# Design review: a minibinder for an MXAN-0049 domain immunity protein

## The starting design

The target is an Immunity MXAN-0049 protein domain-containing protein from Negativicutes.

Target sequence: MKYYIMYAETAVEEYFKPNDMLKDELMEGCLNSEFQYLNHEAIESEISEDGGLEFPDFVISGCVPLISDKFKRLLDDLKVDNLFYKPIIFTFNSLGIKEYYYLALPPRINCLNWDESNIQAEENEFLTEGELIQEAEDIVINDYAVGNYKIFKLANVTNQEIIVTEEIKNIIEEAKLENVYFAELKGVD

Starting binder: SKEEEIQRLRKQMKETLQEITRRLPELYRRMRAEGKKPNPQAKSKEDRRLERKLMKLYYRLQAVKAQ

This is the structural model for those sequences.
Amino acid sequence: MKYYIMYAETAVEEYFKPNDMLKDELMEGCLNSEFQYLNHEAIESEISEDGGLEFPDFVISGCVPLISDKFKRLLDDLKVDNLFYKPIIFTFNSLGIKEYYYLALPPRINCLNWDESNIQAEENEFLTEGELIQEAEDIVINDYAVGNYKIFKLANVTNQEIIVTEEIKNIIEEAKLENVYFAELKGVD
Amino acid sequence: SKEEEIQRLRKQMKETLQEITRRLPELYRRMRAEGKKPNPQAKSKEDRRLERKLMKLYYRLQAVKAQ
């Protein structure tokens, strides 16, 4: 099966710029998909005055993946039910703007091919002696270990890439969502 | 104190994340100037180093919280 890295452009002047996505609980929950640091309650966040006024279907703000309501409904229709969702309402009060988004956080899956992924490792002095911080420079995943996950991140590495199946990639592209891009993941074993 | 250390680590994480975010526009601009699609795996050594630093700080924070 083919897989793709799903990503967004984050430096488009026309796009809104979220404020306050650096809240402690969002940062700590999103970096390692630690859902226990998050709740499902909606939050309101102001839009930066320095940004634009276009609202794409996919933005990554800091470490927080954000999807439009349109994107969320597409995932619901596809029965993709393994993501953590938190509603976020972006406001620009002086212009009366409200735009509805979801934090959409994929789970981390232990599917990395450690032998083929060119792992770069270094010690972290705050972990148990001999424990490592590890990054895959050339991501290779084991197809058999993905199971039924459609959208996921990698466990046990620092990598933040969001990986999707080819089926999901094709359907998202057919829906013509704005600011959702795909790069083929070459390493599949 | 424990609480002071937690807040110091959170500040360092935010600063690191802001630096990572600040550097992304330059990467994408360069790739478009070269006629290439953006590629999230085409990070420089410095961008990779910043991401590792962020994760080290995160794990340090978890260890302090568990004390």

Every structure here is a computed model, and every binding outcome is a prediction drawn from such models, with nothing measured.

The binder has 67 residues, forming two helices joined by a loop. Helix 1 runs from the target's L22, D24, M27 and E28 toward its E9 and A11. The loop crosses target I5 and Y7. Helix 2 covers target L31, F126 and I133 and forms salt bridges with E28, E122 and E135.

Mutations always refer to the binder. Each candidate is built from, and compared with, the parent sequence, meaning the best design so far.

## Helix 2, the loop and the far end of helix 1

In the event of R52S with K56Y, affinity for the target is predicted to decrease. In the parent sequence, R52 pairs with target E122 and E135, while K56 pairs with E122 and lies along N124 and I133. The candidate has no reliable modelled pose. Removing positive charge from this acidic patch is a plausible cause, though the two mutations cannot be separated.

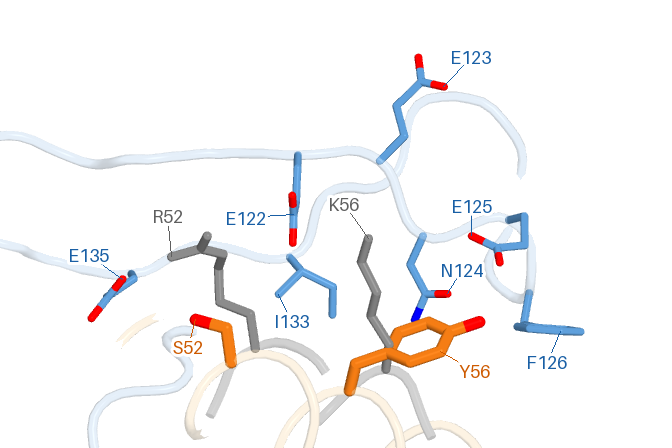
K56Y and R52S, laid onto the earlier design's pose near target E122, N124, I133 and E135, with old side chains gray, new ones orange and target residues blue. Here and below, any dashes link polar atoms that lie close in one sampled model; the description keeps to bonds found in a majority of the models.

Introduced together, P40G and R60Q are a predicted setback for binding. P40 rests against target Y7 and R60 against target F126, and once both are replaced the model cannot place the binder with confidence. Glycine may loosen the loop, and glutamine may cover the phenylalanine ring less well.

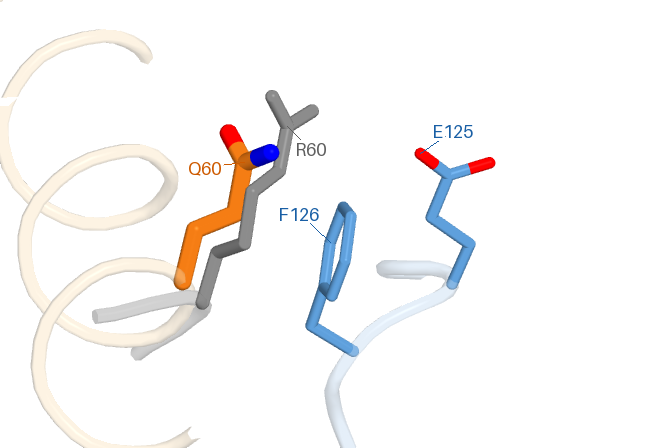
R60Q beside target E125 and F126.

Variant P25T behaves in the model as a greatly improved binder. Proline contacts target A11; threonine keeps that contact and adds a hydrogen bond to target T10. Elsewhere, binder Y28 reaches target Y7, K43 pairs with target E161 and R48 meets target E137, while P38 leaves target E9. The new hydroxyl probably helps, and removing a proline may also let helix 1 settle better. P25T enters the parent sequence.

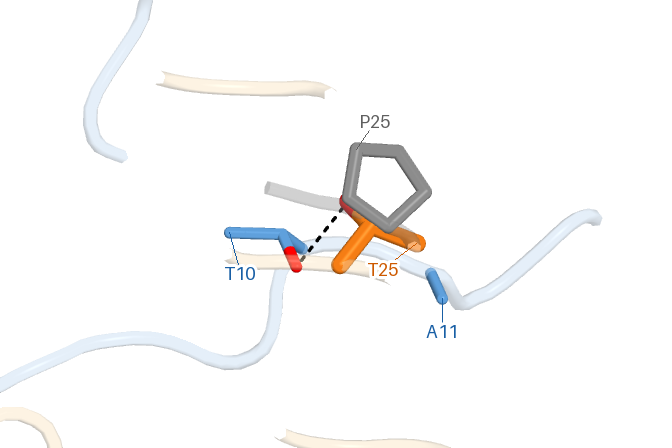
P25T beside target T10 and A11.

Honestly, the Y58F mutant looks like a wash for predicted binding. Either ring lies against target E28, L31 and N32, which suggests that the hydroxyl adds little. The parent sequence keeps its tyrosine.

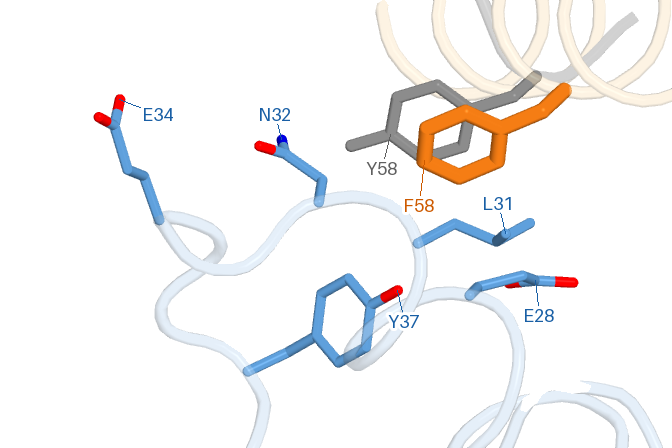
Y58F among target E28, L31, N32, E34 and Y37.

With L24V, L54K and Y58E, predicted affinity falls sharply. Binder L24 only grazes target T10, but L54 and Y58 both cover target L31. No dependable pose emerges for the candidate. A likely explanation is that charged side chains suit this leucine poorly, and that E58 would also face the target's E28 and E34. The share due to each mutation is unknown.

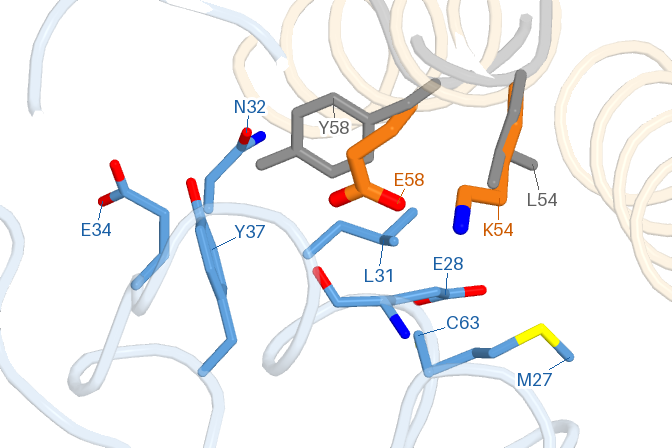
Y58E and L54K near target E28, L31, N32 and E34.

The pair R52L and Y59L is a setback for modelled binding. L52 touches target E122, I133 and T158 but cannot form the arginine's salt bridges to E122 and E135. L59 holds target I133 while losing the tyrosine's contact with L127. Binder K56 gains a salt bridge to target E125, yet this and the leucine's packing apparently fail to cover the losses.

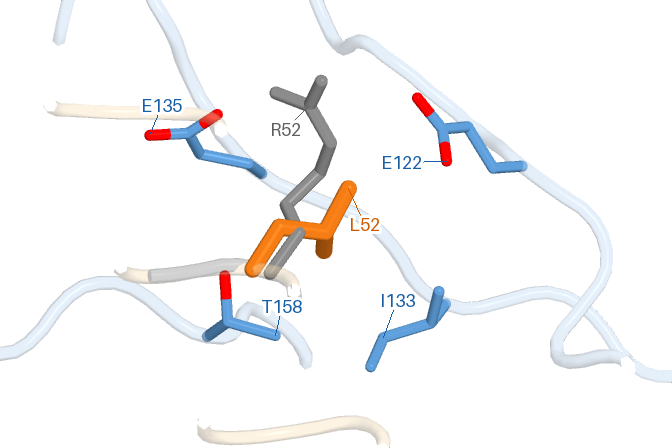
R52L among target E122, I133, E135 and T158.

## Helix 1 and the loop around target Y7

The variant carrying K14R, Y28F and Q41L behaves as an improved binder in the prediction. R14 preserves the salt bridge to target D24 and contacts M21 in place of M27. Binder F28 stays against target Y7 and adds E9. L41 keeps target I5 and reaches L185, nonpolar neighbors that should suit leucine better than glutamine. Binder K37 also gains a hydrogen bond to the backbone of target F182. No mutation can be credited alone, and all three are carried forward.

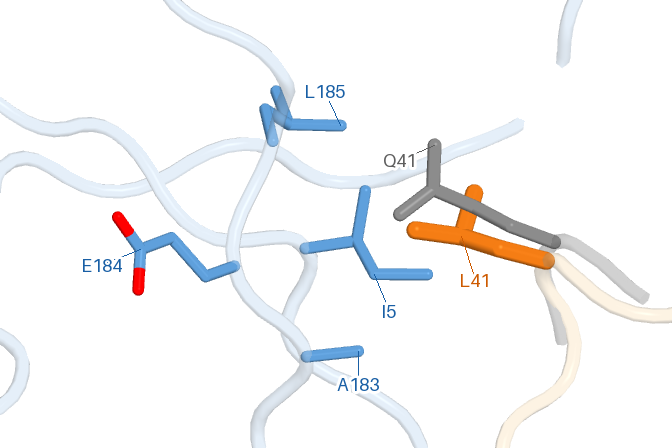
Q41L near target I5, A183, E184 and L185.

The N39W mutant looks like a large step backward for predicted binding. The asparagine hardly meets target Y7 and A183, whereas tryptophan presses against both and against I5. However, binder P38 loses its backbone hydrogen bond to Y7, and K37 loses its bond to target F182. The bulky ring seems to make its contacts by displacing the surrounding loop.

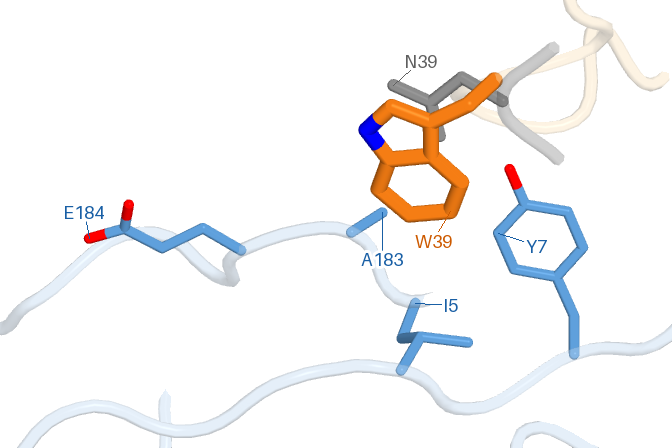
N39W among target I5, Y7, A183 and E184.

Given N39F and L61H, affinity is expected to decrease. F39 lies against target Y7 and A183, and H61 keeps the leucine's contact with target E28. The bond from binder K37 to target F182 disappears again, although P38 retains its own. This fits a loop that accommodates a ring poorly at position 39, but the histidine may contribute too.

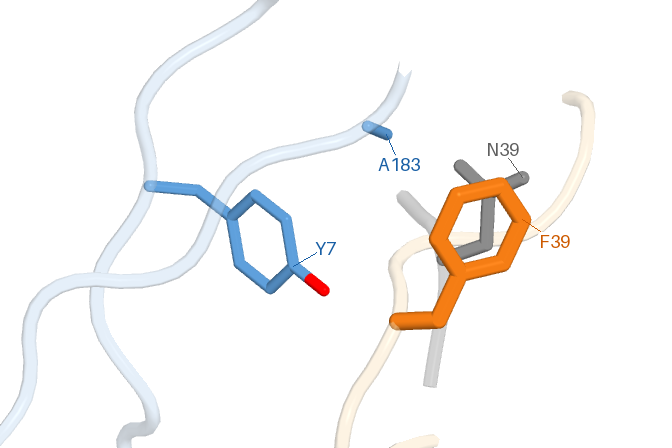
N39F beside target Y7 and A183.

Introduced into this binder, P38G and R52Q are a major setback for predicted binding. G38 has no lasting contact with the target, so the backbone hydrogen bond to Y7 is gone. Q52 only brushes target E122 and E135, where arginine forms salt bridges. A floppier loop and the lost charge pairing could both be responsible, as they affect separate parts of the interface.

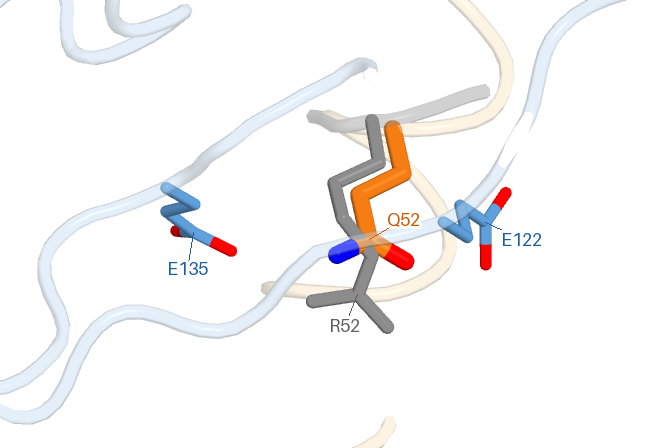
R52Q beside target E122 and E135.

## The target surface from L22 to E34

Variant R10F with R32K is modelled as an improved binder. F10 gives up the arginine's salt bridge to target E28 and instead spreads across D24, M27 and E28. K32 maintains the salt bridge to target E9 and also lies against that side chain. Nearby, binder R14 gains contact with target L22 and M27, and L17 with L22, while L41 lets go of target L185. Closer packing around the methionine plausibly outweighs the lost charge pair, although R10F is not tested alone. Both mutations join the parent sequence.

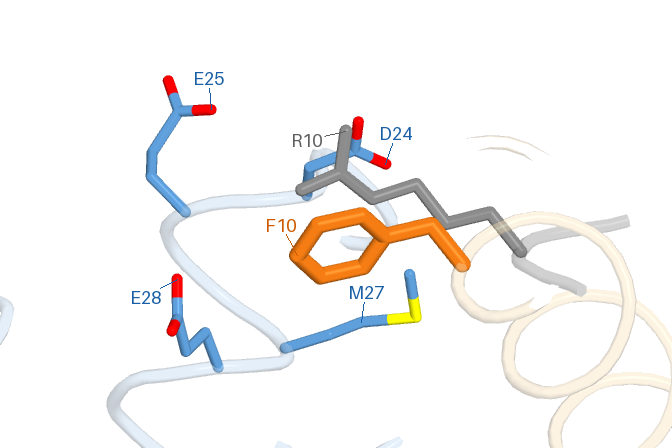
R10F beside target D24, E25, M27 and E28.

On this parent sequence, Y58F again looks like a wash in the prediction. Here the tyrosine donates a hydrogen bond to the backbone of target E28. Phenylalanine loses it but keeps contact with target E28, L31 and E34 and adds N32. Binder Y59 and Q62 form hydrogen bonds to target N32 and E34, respectively, which may compensate. Y58 stays.

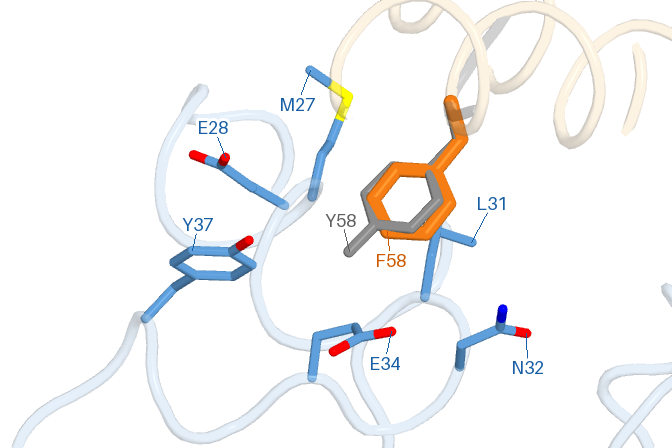
Y58F with target M27, E28, L31, N32, E34 and Y37.

In the event of F10E, R14I and N39V together, predicted affinity drops steeply. E10 replaces the ring's packing with a negative charge close to target E28. I14 still touches target D24 but loses the salt bridge, the hydrogen bond to the L22 backbone and the contacts with L22 and M27. Binder L17 and Q18 also come away from target L22, while V39 leans on target Y7. Repulsion and a loosened helix 1 are the likeliest causes, though the valine cannot be cleared.

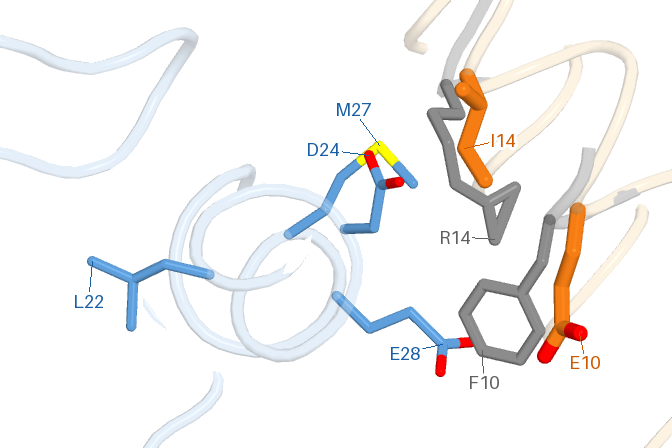
R14I and F10E near target L22, D24, M27 and E28.

Combined, Q18I and Y58F are a neutral change for computed binding. I18 meets target L22 just as glutamine does, and F58 again loses the bond to the target E28 backbone while adding contact with N32. A more hydrophobic residue at position 18 brings no evident benefit in this pairing, and neither mutation is kept.

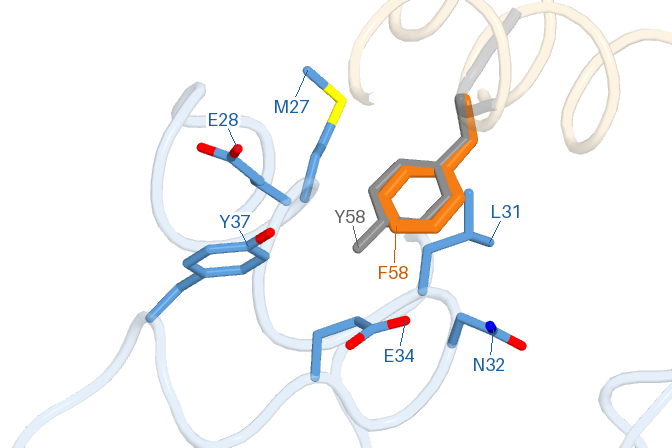
Y58F near target E28, L31, N32 and E34.

## Target E135 and the L22–C63 patch

Variant R48L behaves as a compromised binder in the model. Arginine forms a salt bridge with target E135, which leucine scarcely reaches. Binder Q62 picks up contacts with target E28 and Y37, but predicted binding still declines. As a lone mutation, this is the most direct evidence that this acidic patch favors a long, positive side chain.

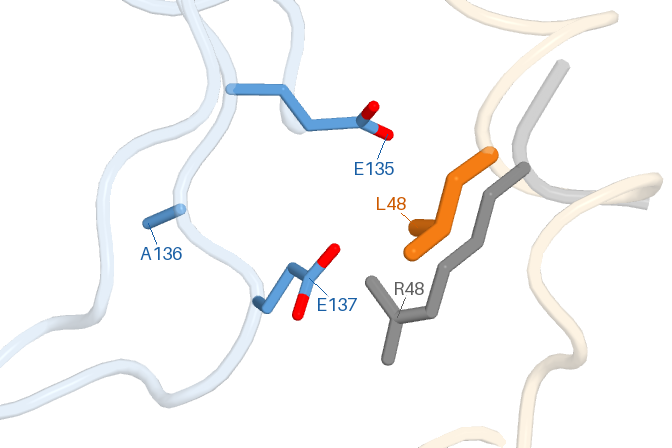
R48L beside target E135, A136 and E137.

The mutant with R14I, L17M and P38R looks like a step backward for predicted affinity. I14 only skims target M27 and loses the arginine's hold on L22 and D24. M17 keeps target G62 and C63 but drops L22 and M27. R38 preserves the backbone hydrogen bond to target Y7, adds one to the A8 backbone and pairs with E9. Binder T25, however, loses its hydrogen bond to target T10. The losses along helix 1 appear to outweigh the loop's gains, leaving the value of P38R alone unresolved.

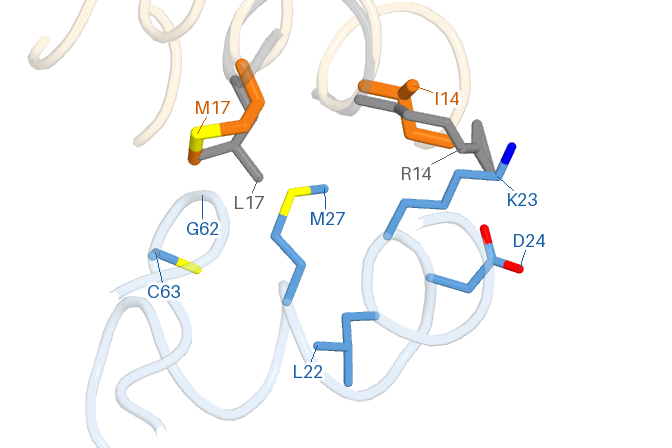
L17M and R14I near target L22, D24, M27, G62 and C63.

## The final design

The best design carries R10F, K14R, P25T, Y28F, R32K and Q41L. It is predicted to bind far better than the starting design, and its interface is modelled with confidence.

Final binder: SKEEEIQRLFKQMRETLQEITRRLTELFRRMKAEGKKPNPLAKSKEDRRLERKLMKLYYRLQAVKAQ

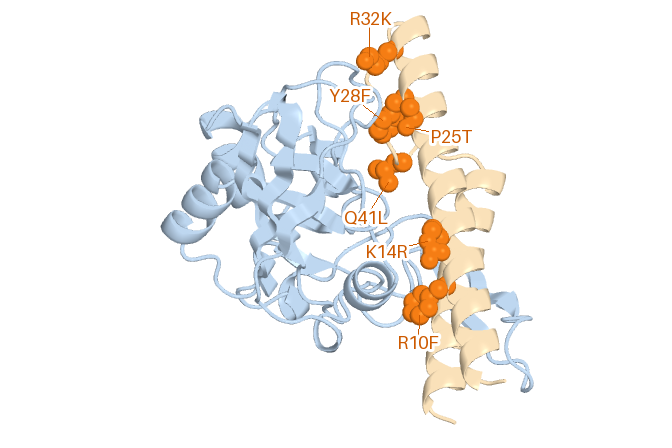
The whole final complex, with the target pale blue, the binder pale orange and side chains that differ from the start shown as orange spheres.

## What this target wants

On helix 1, the predictions favor covering target L22 and M27 with binder F10, M13, R14 and L17, with R14 also pairing with target D24. Further along, they favor threonine at position 25, hydrogen bonded to target T10; this is the only gain traced to a single mutation. The best design also has an aromatic ring at 28 against target Y7 and a positive residue at 32 for target E9.

In the loop, the models favor preserving the backbone hydrogen bond from position 38 to target Y7 and keeping N39. On helix 2, they favor positive side chains at 48, 52 and 56, facing target E122, E125 and E135. Target L31 is best covered by L54 and a ring at 58, where tyrosine and phenylalanine are predicted to serve equally.

The predictions argue against bulky rings at 39 and against leucine at 48. With less certainty, because these mutations come in combinations, they also disfavor glycine at 38 or 40, isoleucine at 14, neutral residues at 52, charges over target L31 and acidic side chains near target E28.